# Side-chain swaps in a nanobody against pyridoxamine 5'-phosphate oxidase

The target was pyridoxamine 5'-phosphate oxidase from Micrococcaceae: MMFEHDNPILELTDDQSWKLLKNTSHGRIVLTAAGETDIFPINYMVHDAVLLMRSAPGTKLAEITINENVVFETDGITSEEAWSVVVKGTARVLQSGEEIAEAESLGLKTWIPTMKDFYIEVKPERISGRHFILGDQPERF

The starting nanobody, numbered sequentially along its chain, was: QVQLQESGGGLVQAGGSLRLSCAVSGITVSTAVLYWYRQAPGKQRELVAIIIIADITKYADSAKGRFTISRDNTKNTVYLQMDNLKPEDTAVYYCNARFRRQYYWGQGTQVTVSS

All complexes were computed models, and all outcomes were predicted from them rather than measured.

## Round 1: isoleucine 52 to leucine, isoleucine 53 to valine

These swaps in the binder's CDR2 loop left predicted affinity about the same, so the starting design remained the running best. Leu52 still lay against target His131. The shorter Val53 lost target Trp83 but kept its backbone hydrogen bond to target Glu81, suggesting that both positions tolerated similar aliphatic side chains.

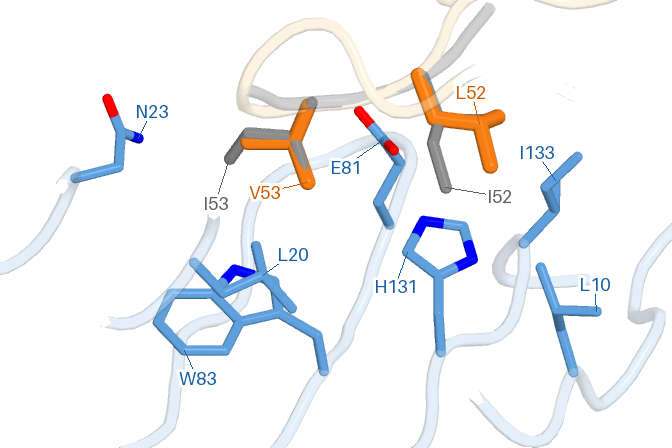
Isoleucine 52 to leucine and isoleucine 53 to valine, with old side chains gray, new ones orange, and target residues, including Glu81, Trp83 and His131, blue. In every panel, a dashed line is a polar contact in that particular model; the text follows the consensus of the predictions, so the two can differ.

## Round 2: threonine 57 to isoleucine, arginine 100 to asparagine

This pair was predicted to bind about as well as the running best and was not kept. Position 57 in CDR2 still hydrogen-bonded to target Gln16, and position 100 in CDR3 to target Glu80. Both used the binder's backbone, which probably explains why the side chains mattered little.

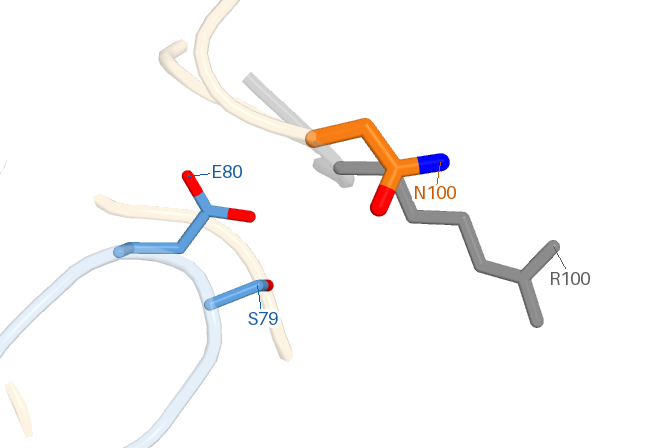
Arginine 100 to asparagine, with target Ser79 and Glu80.

## Round 3: lysine 58 to tyrosine, arginine 100 to asparagine

Predicted affinity was higher, and this design became the running best. In CDR2, Lys58 had rested on target Leu10, whereas Tyr58 also covered target Pro8, a natural partner for an aromatic ring. Binder Tyr35 gained a hydrogen bond to target Asn7. Asn100 merely preserved its backbone bond, making tyrosine the likelier contributor, although it was not tested alone.

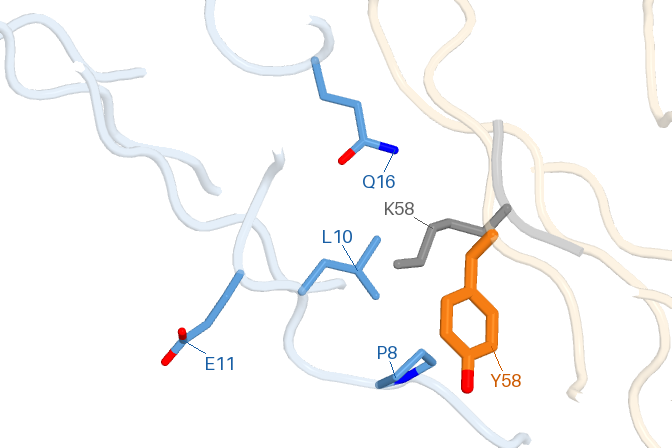
Lysine 58 to tyrosine, with target Pro8 and Leu10.

## Round 4: phenylalanine 99 to valine, tyrosine 103 to histidine

With these CDR3 swaps the nanobody was predicted to bind worse, and both were dropped. Position 99 only grazed target Glu80 in either form. Tyr103 had packed against target His5 and hydrogen-bonded to target Asn7, while His103 made no lasting contact, perhaps because its smaller ring fitted that site poorly.

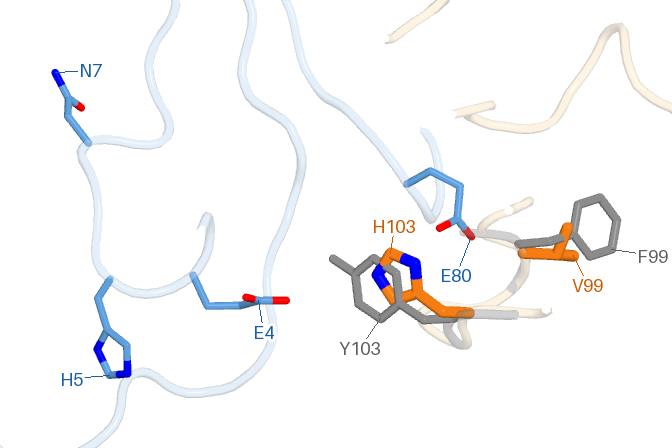
Phenylalanine 99 to valine and tyrosine 103 to histidine, with target His5, Asn7 and Glu80.

## Round 5: isoleucine 52 to glutamine, tyrosine 103 to glutamine

Predicted affinity was far lower, and the running best stood. Gln52 stayed against target His131 and even added a hydrogen bond to it. Gln103, however, gave up target His5 and Asn7, and binder Tyr37 and Asn96 lost hydrogen bonds nearby. A loosened hold on the target's N-terminal loop may have outweighed the new bond.

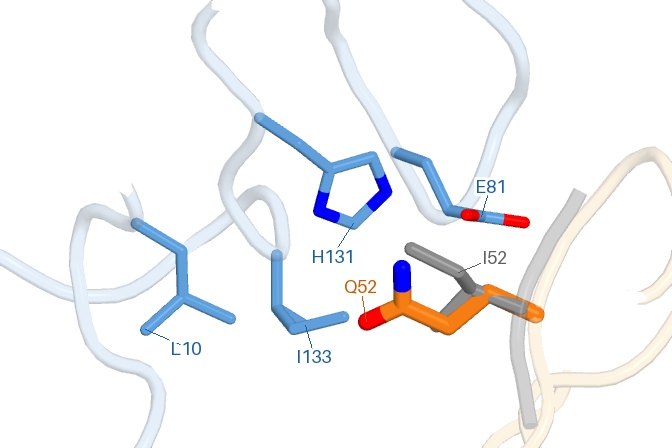
Isoleucine 52 to glutamine, with target His131 and Ile133.

## Round 6: isoleucine 53 to asparagine, tyrosine 58 to histidine

This CDR2 variant was predicted to bind worse and was set aside. Asn53 kept the backbone bond but no longer packed against target Glu81 and Trp83, and His58 let go of target Pro8 and Leu10. Both swaps removed nonpolar contact, so either could have been responsible.

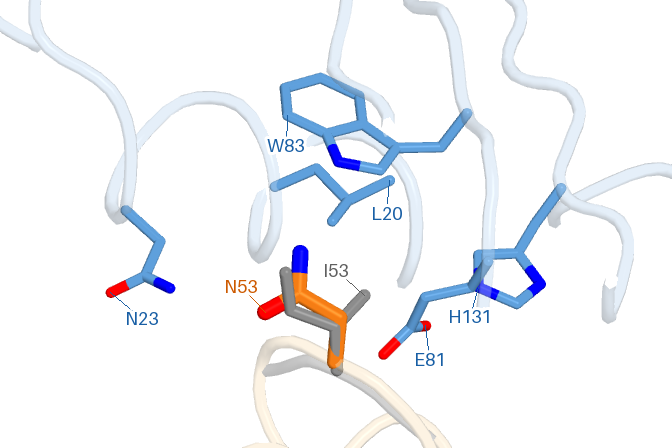
Isoleucine 53 to asparagine, with target Glu81 and Trp83.

## Round 7: arginine 98 to glutamine, phenylalanine 99 to glutamate

These CDR3 swaps lowered predicted affinity and were discarded. Gln98 retained a hydrogen bond to the backbone of target Leu134 but lost arginine's salt bridge to target Glu80, and the binder shifted. Glu99 barely reached that same glutamate. Removing a positive charge and adding a negative one beside an acidic residue was plausibly unfavorable.

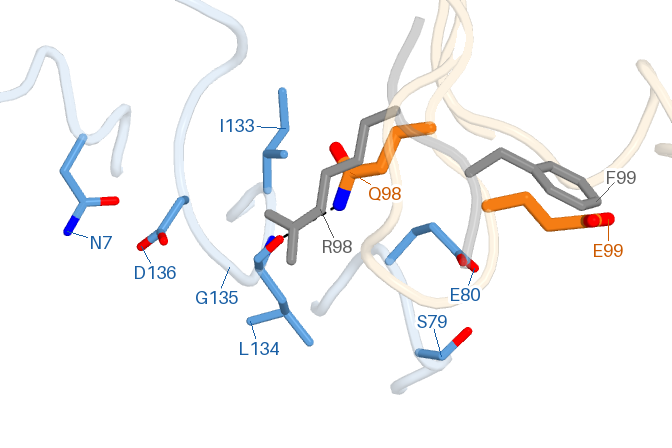
Arginine 98 to glutamine and phenylalanine 99 to glutamate, with target Glu80, Ile133 and Leu134.

## Round 8: isoleucine 53 to asparagine, isoleucine 56 to tyrosine

The resulting design was predicted to bind far worse and was not kept. In CDR2, Ile53 had contacted target Glu81 and Trp83, and Ile56 had lain along the target helix at Gln16, Lys19 and Leu20. The variant could not be placed reliably on the target, so no new contacts were available to explain the drop.

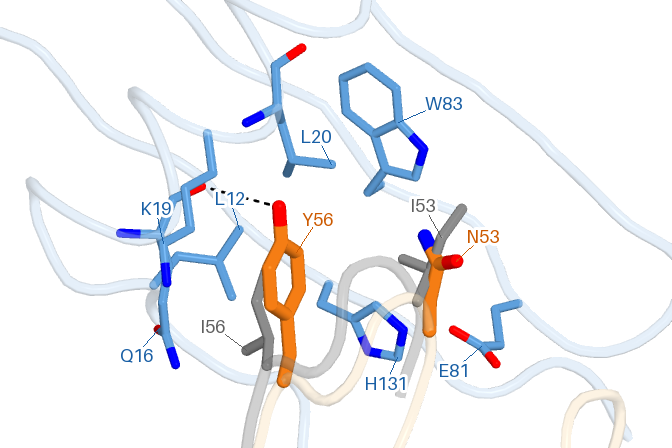
Isoleucine 53 to asparagine and isoleucine 56 to tyrosine, with target Gln16, Lys19, Leu20 and Trp83.

## Round 9: tyrosine 35 to phenylalanine, alanine 54 to threonine

Predicted affinity fell steeply, leaving the running best unchanged. Lacking a hydroxyl, Phe35 in CDR1 lost the hydrogen bond to target Asn7 and contacted target Ile133 instead of His5 and Asn7. In CDR2, Thr54 only brushed target Lys19 and Asn23, where alanine had nestled. The effects of the swaps could not be separated.

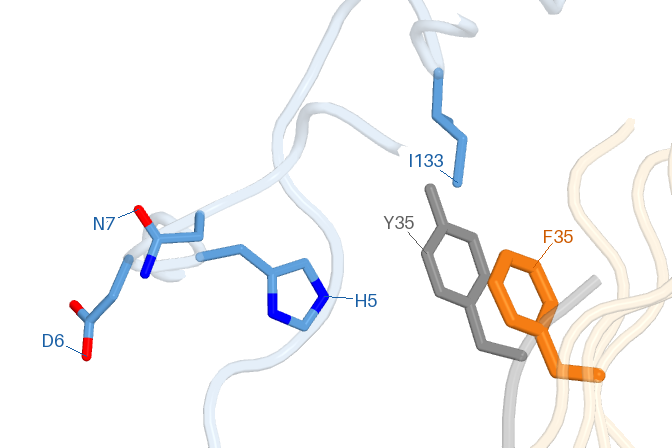
Tyrosine 35 to phenylalanine, with target His5, Asn7 and Ile133.

## Round 10: tyrosine 58 to arginine, phenylalanine 99 to proline

Predicted affinity was essentially unchanged, and neither swap was carried forward. Arg58 kept target Leu10 but lost Pro8, while Pro99 barely met target Glu80. The binder shifted, and its Tyr35 lost the hydrogen bond to target Asn7. The contacts did not explain why these losses were tolerated.

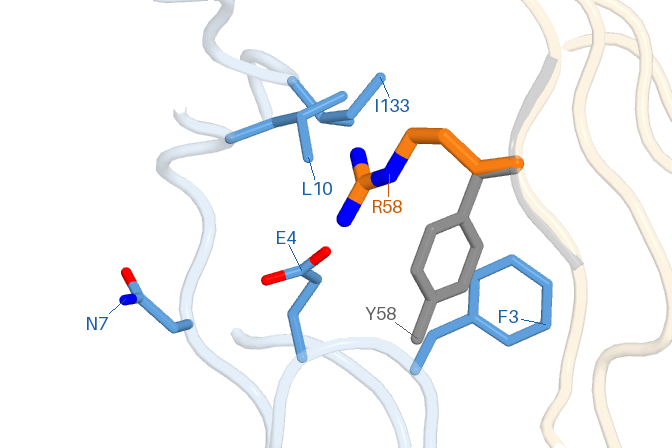
Tyrosine 58 to arginine, with the old binder overlaid on the new pose and target Phe3, Asn7 and Leu10 shown.

## Round 11: serine 30 to lysine, tyrosine 103 to aspartate

This design was predicted to bind better and became the running best. Position 30 in CDR1 made no stable contact before or after. Asp103 traded tyrosine's bond to target Asn7 for hydrogen bonds to target His5 and the Phe3 backbone, and also packed against Phe3. Binder Tyr37 gained a bond to target His5. The short carboxylate, a good hydrogen-bond acceptor, seemed to suit this loop, though a contribution from Lys30 could not be excluded.

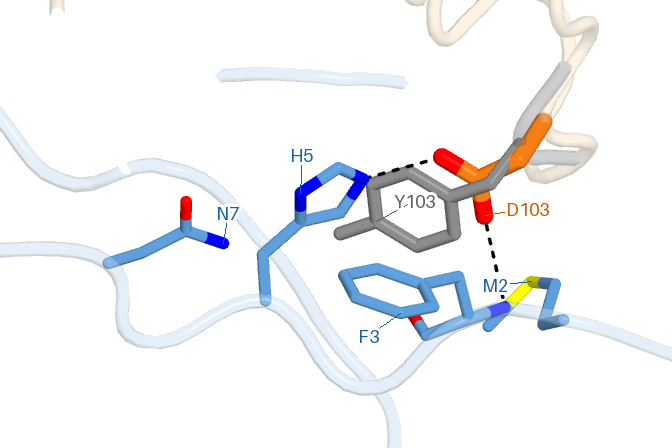
Tyrosine 103 to aspartate, with target Phe3, His5 and Asn7.

## Round 12: asparagine 100 to lysine, aspartate 103 to serine

The pair gave much lower predicted affinity and was dropped. Lys100 preserved the backbone bond to target Glu80, but Ser103 lost target Phe3 and His5, and the binder moved. Serine's small, neutral hydroxyl probably could not stand in for the carboxylate.

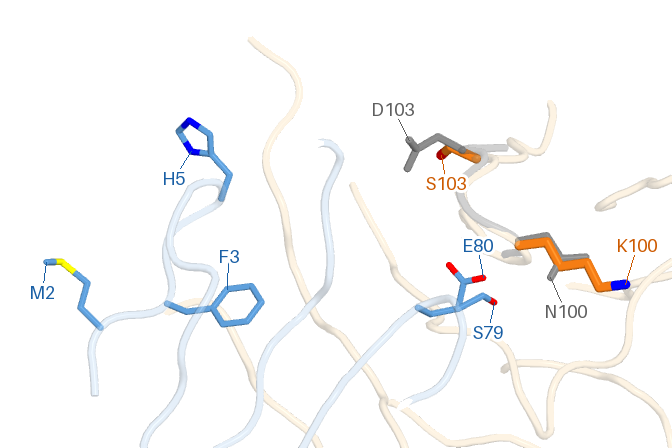
Asparagine 100 to lysine and aspartate 103 to serine, with target Phe3, His5 and Glu80.

## Round 13: alanine 54 to leucine, arginine 98 to lysine

This variant was predicted to bind worse, so the running best stayed. Leu54 added contact with target Leu20 and a backbone hydrogen bond to target Lys19, but binder Ile53 lost its own contact with that leucine. Arg98, by now bonded to the backbone of target Phe3, gave way to a lysine resting on target Ile133. Crowding at the helix or the lost bond may have been the cost.

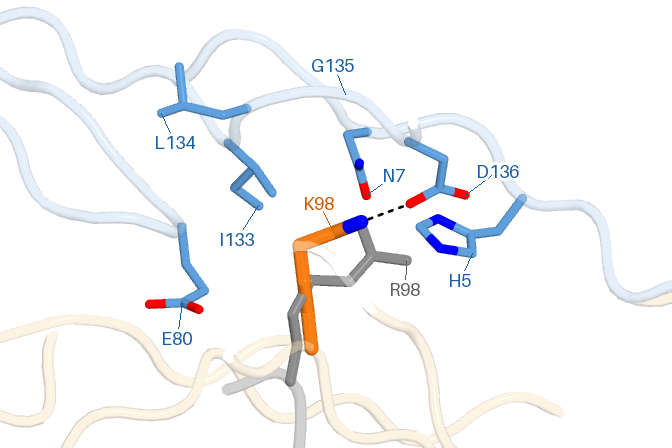
Arginine 98 to lysine, with target Glu80, Ile133 and Leu134.

## Round 14: threonine 31 to lysine, tyrosine 58 to asparagine

Predicted affinity was lower, and both swaps were discarded. Position 31 in CDR1 remained at the fringe, near target Glu80. Asn58 lost target Pro8 and scarcely reached Leu10, and the binder shifted. Asparagine was probably too short and polar for this nonpolar patch.

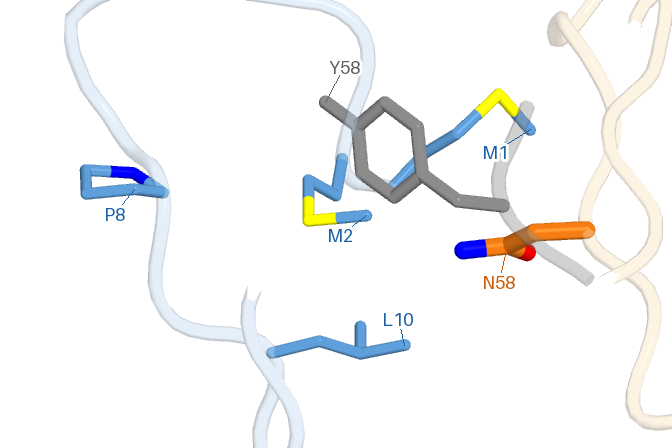
Tyrosine 58 to asparagine, with target Pro8 and Leu10.

## Round 15: isoleucine 52 to histidine, aspartate 103 to methionine

The nanobody was predicted to bind far worse with these swaps, and neither was kept. His52 held on to target His131 and Ile133 and added a hydrogen bond to target Glu81. Met103 lost target Phe3 and His5, and binder Tyr35 lost target Asn7, again suggesting that the N-terminal loop mattered more than an added bond elsewhere.

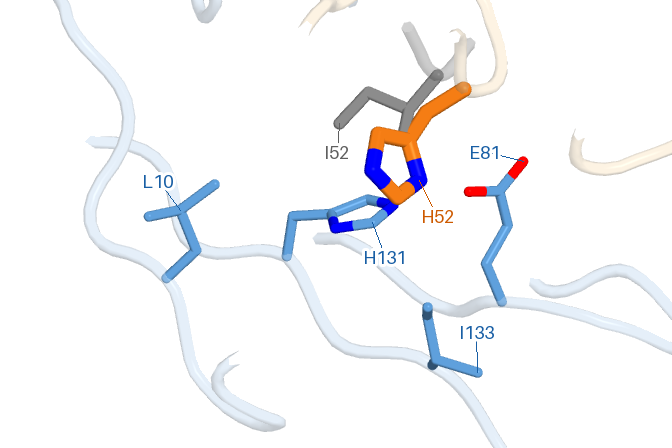
Isoleucine 52 to histidine, with target Glu81, His131 and Ile133.

## The final design and the target's preferences

The best design overall came from round 11: QVQLQESGGGLVQAGGSLRLSCAVSGITVKTAVLYWYRQAPGKQRELVAIIIIADITYYADSAKGRFTISRDNTKNTVYLQMDNLKPEDTAVYYCNARFNRQDYWGQGTQVTVSS

It carried serine 30 to lysine, lysine 58 to tyrosine, arginine 100 to asparagine and tyrosine 103 to aspartate. It was predicted to bind far better than the starting nanobody, with a confidently modelled interface.

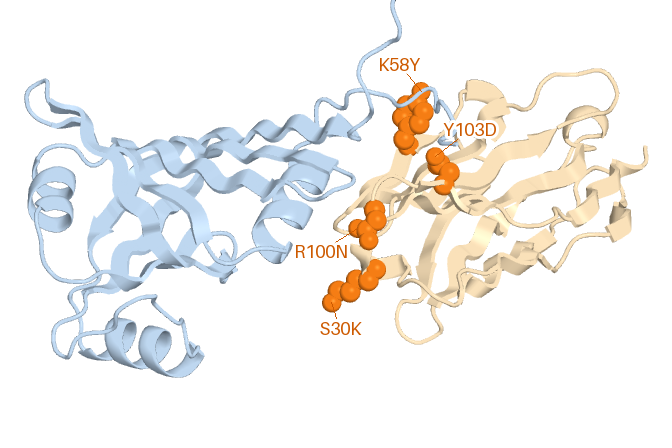
The final complex, with the target pale blue, the binder pale orange and the changed side chains as orange spheres.

The predictions favored a hydrogen-bonded grip on the target's Phe3, His5 and Asn7, supplied by binder Tyr35, Tyr37, Asn96, Arg98 and Asp103. At position 103, designs with aspartate fared best and those with tyrosine next, while every pair introducing histidine, glutamine, serine or methionine there lost ground.

They also favored a largely nonpolar CDR2: aliphatic residues at 52 and 53 near target His131 and Trp83, small Ala54 and Ile56 against the target helix, and tyrosine at 58 over target Pro8 and Leu10, although arginine was tolerated there. Binder positions 100 and 101 held target Glu80 through their backbones, and the side chain at 100 seemed to matter little.

Because swaps came in pairs, individual effects remained inferences. The predictions nonetheless argued against short polar residues at binder positions 53 and 58, extra bulk at 54 and 56, replacing Arg98, and removing the hydroxyl of Tyr35.